Redesigning a minibinder against a probable molybdenum cofactor guanylyltransferase

The target is a probable molybdenum cofactor guanylyltransferase.

Target sequence: MNVAGLLLAGGRSSRYGRQKLFEAYHGEPLYHQSIVTMQNAGISSIYIVTNPELAPVFQNHPVIIEEQPHGGPLRALHTAMEKLSTEPFDWLQVLAGDVPYVDAVTVRSVLQTAHKRSDAAIILPTTDGRFQPLHAAYHMRCLPALRELVKKESSMKALYDTVHTHHLPFPADHPAFININRPEDWRQEP

Starting binder sequence: GVTEKEKEEVKERYRAVMKEAPKMTPEELAEELKKVLNEMQRKFGGRLSNADFGKIVMEAAAE

Computed backbone of the complex, before any changes:
């Protein structure tokens, strides 16, 4: 099983949630945590999916430029999968770049499930009815569905409703899935 | 870190590139902005990090 990591680093700034990717976390920009997490989970080929404006920030990593900047995660995933379709990868592990509490154990659980469920197209973490598409693994066989869905202004939900999706349950309060959208969302360290 | 005047200089360079953006592919635009980052980093003696550039560009884009 050949796996590439995708760091999704695109998106618009918002008034309050300014680009969190660059907030300091343990002395490094926040996005670096997702890179280290994927590395610690055993992923050696990691690609940054971003827009032309932010691409210069990631000069030390392979960058995939979004064809439609700010087009959302479905279009970002489609662009990455098209670019990587000529490489020998089977699965793409996605992580968002603005989630400080991601951990290698969680990512390894997704990858172990992908290995065991080789007939699935998506391994989708789930917490109490919530889906975590930006922590999921996507098999390259998603590509035909992605091509059709991007023509229709579709959502990530449309993708995992269309292809064979294996749901991987996690506890409702699992820290890996906490998004930092406001200063009060930062958890206290143990 | 960079001063407010230096930050504004980065924004001015960014805006100049973006004025020509409709004439560029996404890859060409990214390359032009990479040149701006490298030039500003040299001018400011390393006080402009890659992350600082990202923050400044996002601020300018939101204006």
């Amino acid at each position: 099983m050949n796996v590439a990591g995708l760091l999704l680093a695109g998106g618009r700034s918002s008034r309050y949630g300014r680009q969190k990717l660059f907030e300091a976390y343990h002395g490094e920009p926040l996005y670096h945590q997702s890179i280290v997490t994927m590395q610690n989970a055993g992923i050696s080929s990691i690609y940054i999916v971003t827009n032309p404006e932010l691409a210069p920030v990631f000069q030390n990593h392979p960058v995939i430029i979004e064809e439609q900047p700010h087009g959302g995660p479905l279009r970002a995933l489609h662009t990455a999968m098209e670019k990587l379709s000529t490489e020998p990868f089977d699965w793409l592990q996605v992580l968002a770049g603005d989630v400080p509490y991601v951990d290698a154990v969680t990512v390894r659980s997704v990858l172990q499930t992908a290995h065991k469920r080789s007939d699935a197209a998506i391994i989708l973490p789930t917490t109490d009815g919530r889906f975590q598409p930006l922590h999921a693994a996507y098999h390259m066989r998603c590509l035909p569905a992605l091509r059709e869905l991007v023509k229709k202004e579709s959502s990530m939900k449309a993708l995992y409703d269309t292809v064979h999706t294996h749901h991987l349950p996690f506890p409702a309060d699992h820290p890996a899935f906490i998004n930092i959208n406001r200063p009060e969302d930062w958890r206290q360290e143990p | 870190g960079v001063t407010e005047k230096e930050k504004e200089e980065v924004k001015e360079r960014y805006r100049a590139v973006m004025k020509e953006a409709p004439k560029m592919t996404p890859e060409e635009l990214a390359e032009e902005l990479k040149k701006v980052l490298n030039e500003m980093q040299r001018k400011f003696g390393g006080r402009l990090s890659n992350a600082d550039f990202g923050k400044i560009v996002m601020e300018a884009a939101a204006e």

Nothing here rests on measurement; every structure and every effect on binding is predicted.

Does K55R+V57A undermine what the starting design does well? In the binder's third helix, Lys55 rests on target Phe22 and Val57 grazes target Glu53. No, it keeps pace in the prediction, and the starting design stays. Arg55 adds a hydrogen bond to the Phe22 backbone, but binder Ala57 and Tyr14 lose touch with Glu53. Gains and losses may cancel.

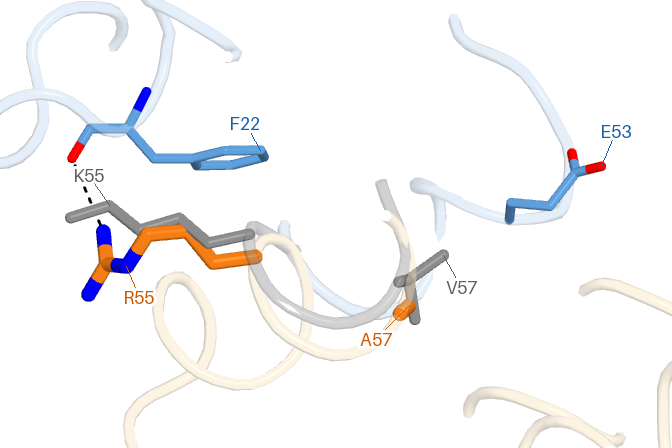
K55R+V57A beside target Phe22 and Glu53, with old side chains gray, new ones orange and target residues blue. In every panel, a dashed line is a polar contact in that particular model; the text goes by what most predictions agree on, which may be fewer bonds.

Would L29E+V57A be a step backward? Binder Leu29, in the second helix, lies against target Pro52, while binder Val57 skims Glu53. Yes, predicted binding worsens, and no reliable bound arrangement emerges. Since V57A was tolerated in the previous pairing, suspicion falls on placing a charge against the nonpolar proline ring.

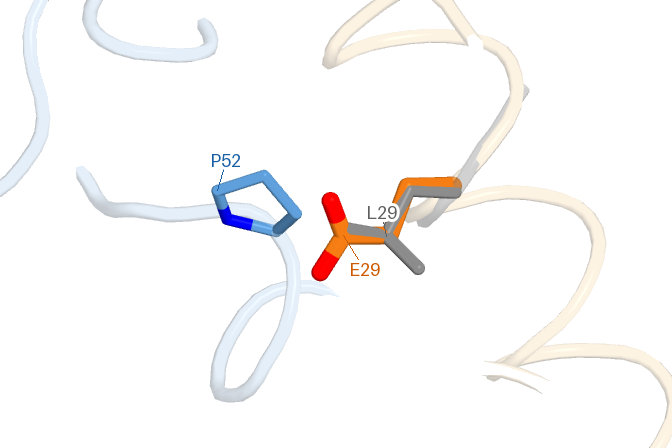
L29E beside target Pro52.

Does P26M+N50W gain affinity? Binder Pro26, in the second helix, brushes target Pro52, Ile65 and Glu66. Binder Asn50, in the third, sits against target Val57 and hydrogen-bonds to its backbone. No, predicted affinity falls sharply, and the binder cannot be placed with confidence. Bulky tryptophan may fail to reproduce asparagine's close fit, though either replacement could contribute.

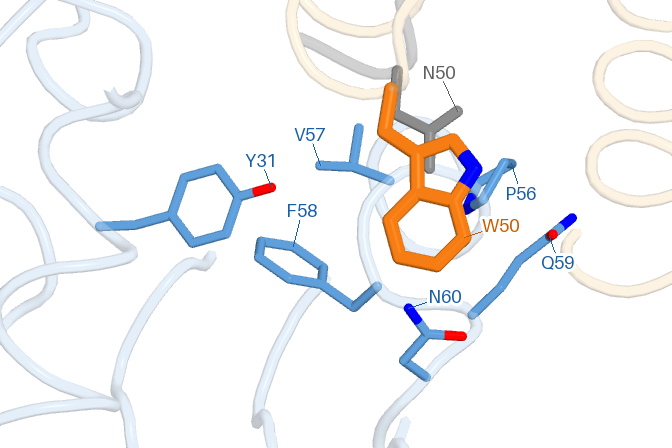
N50W among target Tyr31 and Pro56 through Asn60.

Is A30V+N50Y better, worse or a tie? Binder Ala30 meets target Pro52 from the second helix, and Asn50 holds the backbone of target Val57. Worse, by prediction, with no dependable pose to inspect. Both replacements enlarge side chains that already touch the target, so crowding is plausible.

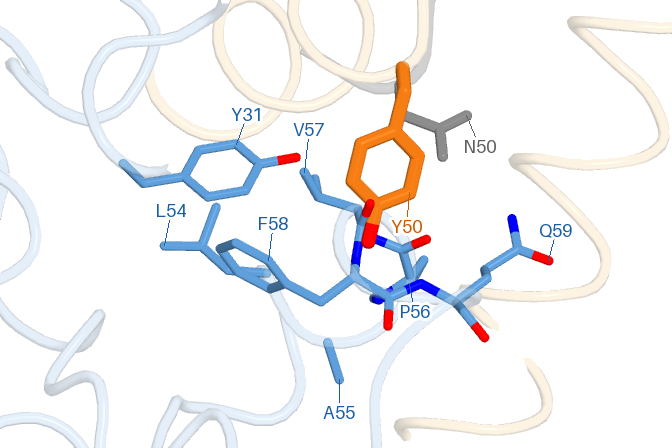
N50Y laid onto the earlier design's pose, near target Tyr31 and Leu54 through Gln59.

Before E27D+L37M+N50G goes on an order sheet, does it hurt binding? Binder Glu27 forms a salt bridge with target Lys83, Leu37 leans on target Pro56, and Asn50 bonds to target Val57. Yes, predicted binding suffers, and the new contacts are uncertain. Glycine has no side chain to supply Asn50's hydrogen bond, a possible cause that cannot be separated from the other two replacements.

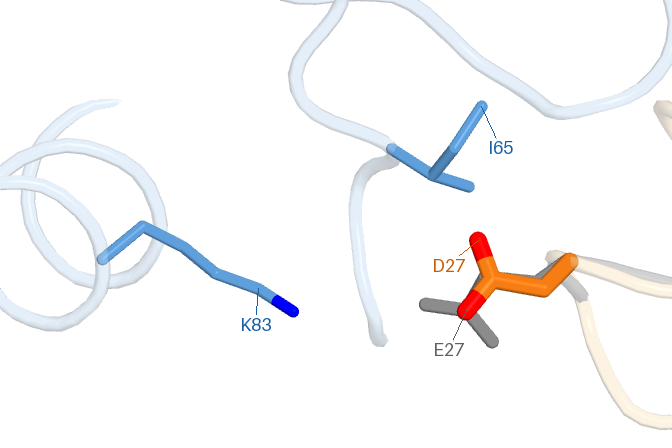
E27D laid onto the earlier design's pose, near target Ile65 and Lys83.

Does K34R+A51G undermine the best design so far? Binder Lys34 lies along target Pro56 and Gln59, and binder Ala51 touches target Phe22. Yes, it badly undermines predicted binding, leaving no trustworthy pose. Glycine removes the methyl group that met the aromatic ring and may loosen the third helix, although arginine could also be responsible.

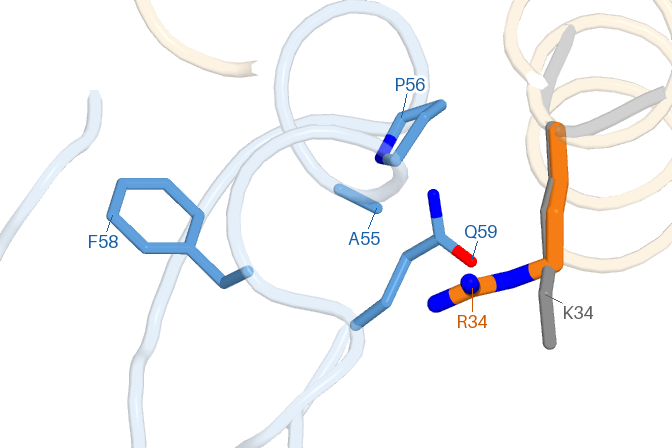
K34R laid onto the earlier design's pose, near target Ala55, Pro56, Phe58 and Gln59.

Would K34R+A51S be a step backward? It alters the same binder contacts with target Pro56, Gln59 and Phe22. Yes, predicted binding worsens, and placement is again uncertain. The loss is smaller than with glycine, perhaps because serine retains a side-chain carbon. Both candidates carry K34R, so its share remains unknown.

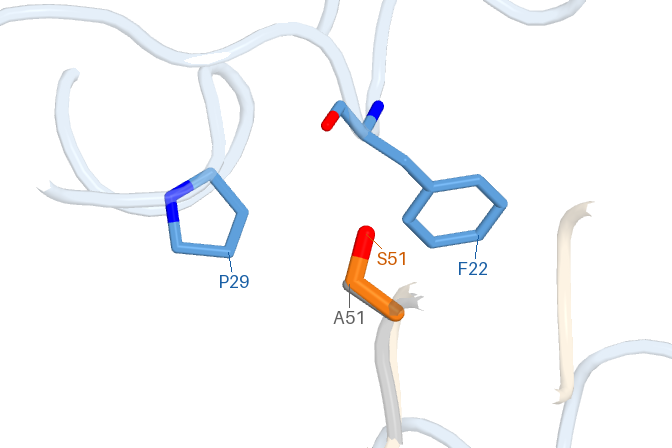
A51S laid onto the earlier design's pose, near target Phe22 and Pro29.

Does A30S+E59D raise affinity? Binder Ala30 rests on target Pro52, while Glu59, in the binder's third helix, has no lasting target contact. Yes, predicted affinity improves greatly, and this becomes the best design so far. Ser30 still meets Pro52, and Asp59 stays off the interface. Binder Met58 gains contact with target Arg18 and Phe22, while binder Glu27 and Phe53 lose target Lys83 and Pro56, respectively. The binder may settle differently, but the contacts do not show which replacement matters.

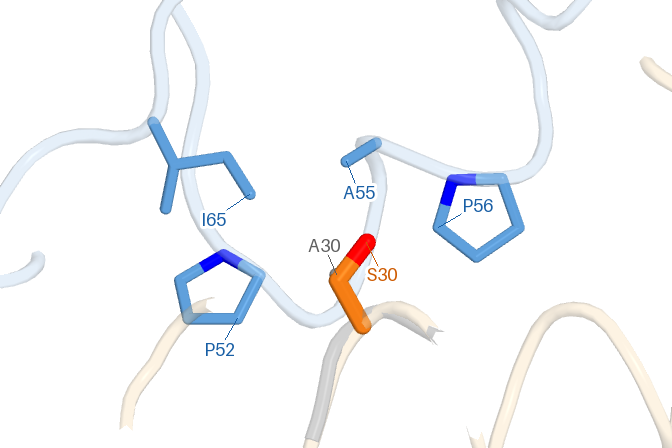
A30S near target Pro52, Ala55, Pro56 and Ile65.

Does S49T+V57I+A62D come out better, worse or tied? Binder Val57 only skims target Glu53, and neither Ser49, in a binder loop, nor Ala62, near the binder's end, holds a target contact. Better, in the prediction, and all three are carried forward. Ile57 nestles against target Glu53 and Leu54, Asp62 forms a salt bridge with target Arg18, and Thr49 remains uninvolved. Both fuller packing and charge pairing plausibly help.

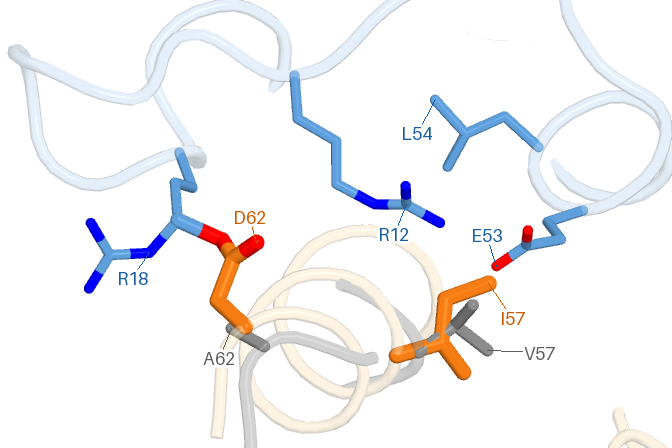
V57I+A62D near target Arg12, Arg18, Glu53 and Leu54.

Would ordering I57L+M58E mean giving up some binding? Binder Ile57 touches target Glu53 and Leu54, and Met58 lies among target Arg18, Gln19, Phe22 and Leu54. Yes, predicted binding suffers severely. Leu57 scarcely reaches Glu53, and Glu58 keeps only Phe22. Both lose Leu54, suggesting that this patch needs nonpolar side chains of a particular shape.

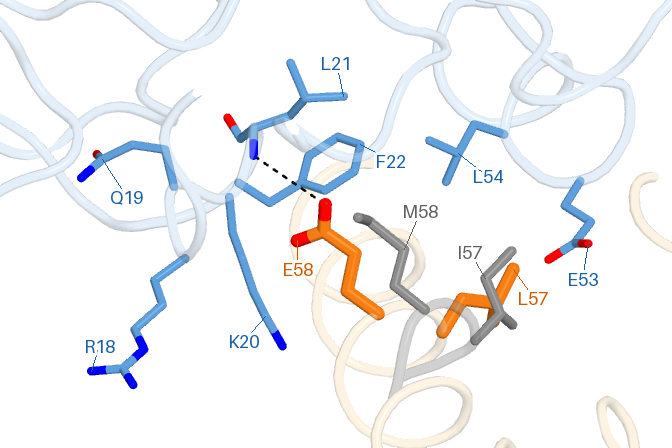
I57L+M58E near target Arg18 through Phe22, Glu53 and Leu54.

Does K55R+A61V undermine the existing fit? Binder Lys55 now touches target Gln19 and Phe22 and bonds to the Phe22 backbone, while binder Ala61 brushes target Arg12 and Glu53. Yes, it weakens predicted binding. Arg55 keeps both Phe22 interactions but loses Gln19, and Val61 grazes only Arg12. With lysine already making the backbone bond, arginine may have nothing to add, though valine could also account for the decline.

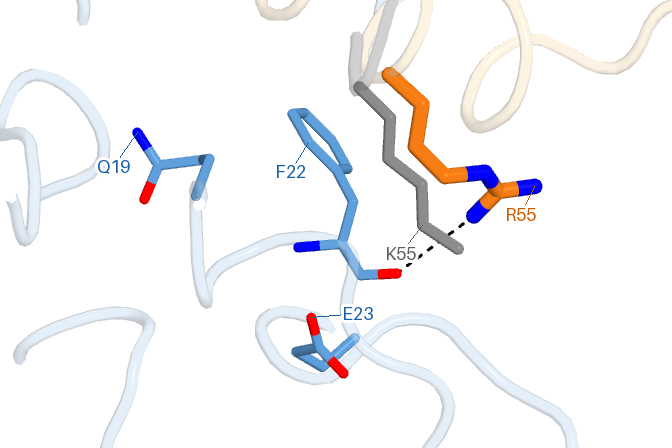
K55R beside target Gln19, Phe22 and Glu23.

Would N50H+A51M set the binder back? Its Asn50 bonds to the backbone of target Val57, and its Ala51 fits against target Phe22 and Pro29. Yes, predicted binding worsens greatly. Both new side chains keep those neighbors, but His50 lacks the hydrogen bond. Every candidate replacing Asn50 has lost ground, which points to that bond, although none changes it alone.

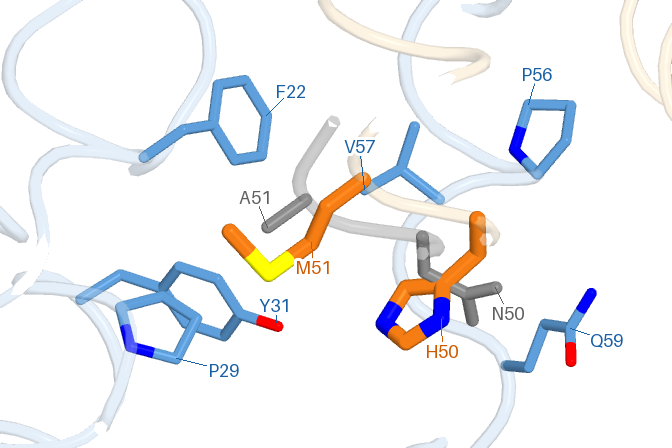
N50H+A51M near target Phe22, Pro29, Tyr31, Pro56, Val57 and Gln59.

Does L33F+L37H+D62R bring a gain in affinity? Binder Leu33 and Leu37 rest on target Glu53 and Pro56, respectively, and Asp62 pairs with target Arg18. No, predicted affinity drops steeply. Phe33 adds target Pro52 and His37 keeps Pro56, but Arg62 loses the salt bridge, as expected of like charges. Binder Tyr14 also loses its hydrogen bond to Glu53, and binder Met18 and Pro26 lose packing contacts, suggesting a wider disturbance.

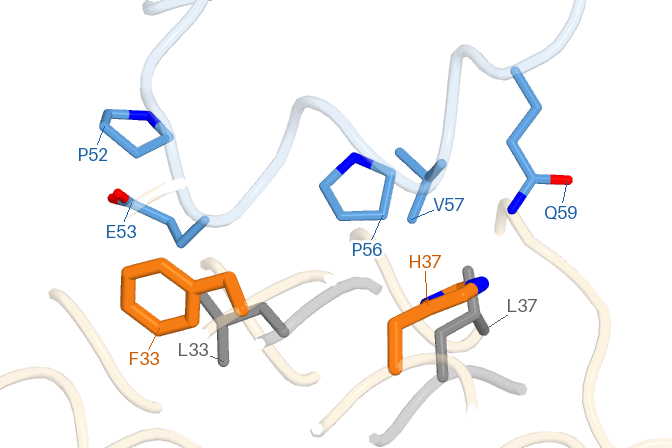
L33F+L37H near target Pro52, Glu53, Pro56, Val57 and Gln59.

Is P26S+F53M better, worse or a tie? Binder Pro26 now sits against target Pro52, and binder Phe53 lightly touches target Val57. A predicted tie, so neither replacement is kept. Ser26 preserves the Pro52 contact, while binder Met53 and Leu37 both settle against target Val57. Additional contacts do not necessarily improve a design.

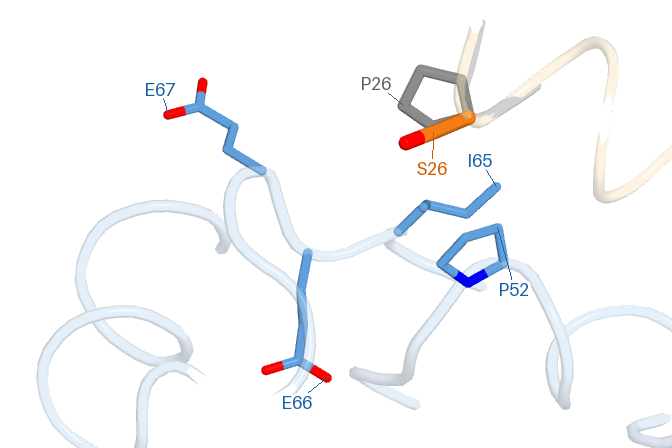
P26S near target Pro52, Ile65, Glu66 and Glu67.

Before Y14P+P26I+G54V is ordered, is it expected to hurt binding? Binder Tyr14, in the first helix, hydrogen-bonds to target Glu53, Pro26 meets target Pro52, and Gly54 lies just within reach of target Phe22, Leu54 and Val57. Yes, predicted binding suffers heavily, and no convincing pose remains. Proline cannot make tyrosine's bond and may disrupt the helix, while valine may not fit glycine's space. The individual effects are unresolved.

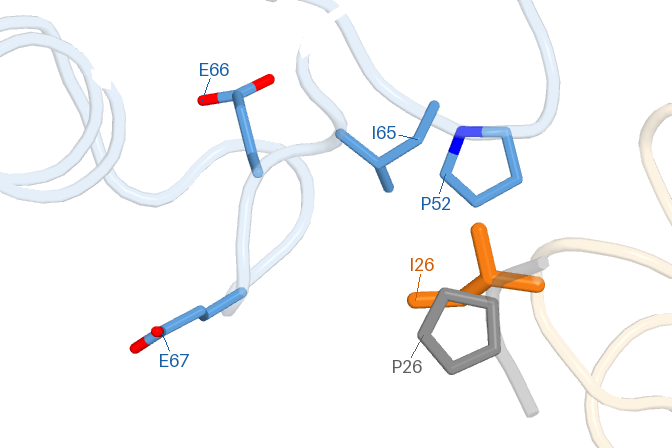
P26I near target Pro52, Ile65, Glu66 and Glu67.

Does Y14R+E31R undermine what the best design so far does well? Binder Tyr14 lies against target Glu53 and bonds to it, whereas Glu31, in the binder's second helix, has no stable target partner. No, it builds on it, with better predicted binding, and both replacements are kept. Arg14 forms a salt bridge with Glu53, while Arg31 remains unengaged. The charge pair is the likelier explanation, though a longer-range effect of E31R is possible.

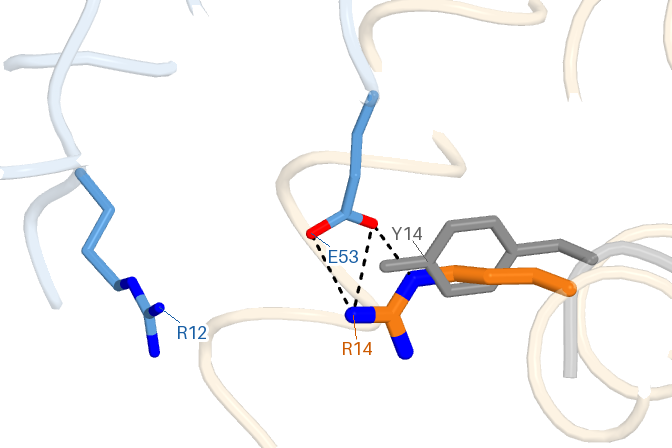
Y14R near target Arg12 and Glu53.

Would V10I+G45A be a step backward? Neither binder Val10, in the first helix, nor binder Gly45, in a loop, consistently touches the target. No, the prediction is more like standing still, and the best design so far is unchanged. Ile10 and Ala45 also stay off the interface, probably explaining the lack of effect.

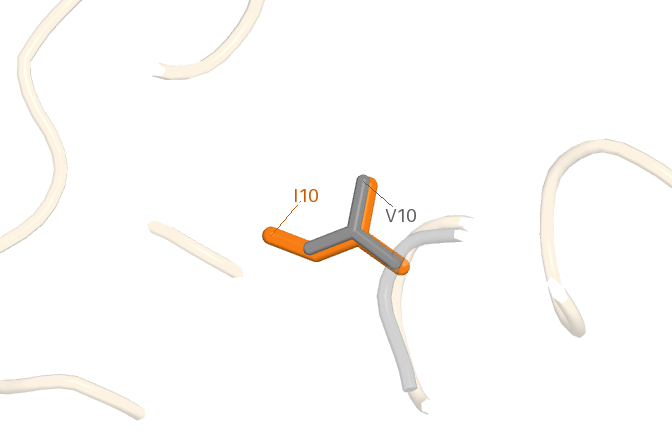
V10I on the binder, with no target residue close enough to draw.

Does M18H+P26M increase affinity? Binder Met18, in the first helix, rests on target Glu53, and Pro26 now only brushes target Pro52, Ile65 and Glu66. No, it reduces predicted affinity. His18 adds a hydrogen bond to Glu53, and Met26 reaches target Pro52 and Pro69, so the contacts do not explain the loss.

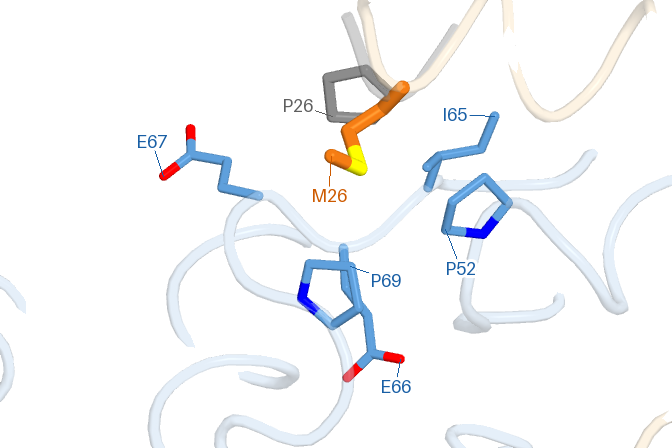
P26M near target Pro52, Ile65, Glu66, Glu67 and Pro69.

The best design overall carries Y14R+A30S+E31R+S49T+V57I+E59D+A62D. It is predicted to bind far better than the start, with a confidently modelled interface.

Final binder sequence: GVTEKEKEEVKERRRAVMKEAPKMTPEELSRELKKVLNEMQRKFGGRLTNADFGKIIMDAADE

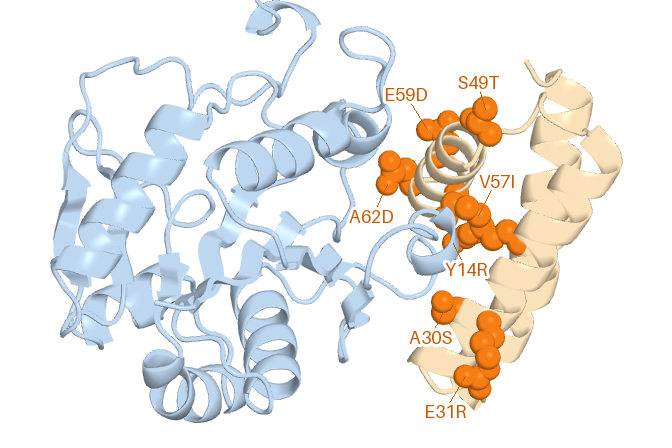
The final complex, with the target pale blue, the binder pale orange and side chains that differ from the start as orange spheres.

The predictions favor a binder that covers the target's Pro52 to Val57 stretch and the patch around Phe22. From the binder's first helix, they favor positive Arg14 paired with target Glu53, with Met18 alongside. In the second, Leu29 and small Ser30 cover target Pro52, Leu33 meets Glu53, and Lys34 and Leu37 lay their carbon chains on target Pro56.

In the binder's third helix, they favor Asn50 bonded to the backbone of target Val57, small Ala51 and long Lys55 against target Phe22, and nonpolar Ile57 and Met58 over target Leu54, with Met58 also reaching target Gln19 and Phe22. Acidic Asp62 may help near target Arg18, although that salt bridge is not among the final model's contacts.

They disfavor candidates that replace binder Asn50, put a charge at binder position 29 or 58, make position 62 positive, or introduce glycine or proline at helical contact sites. Because the replacements come in groups, these cautions are inferences about the individual positions.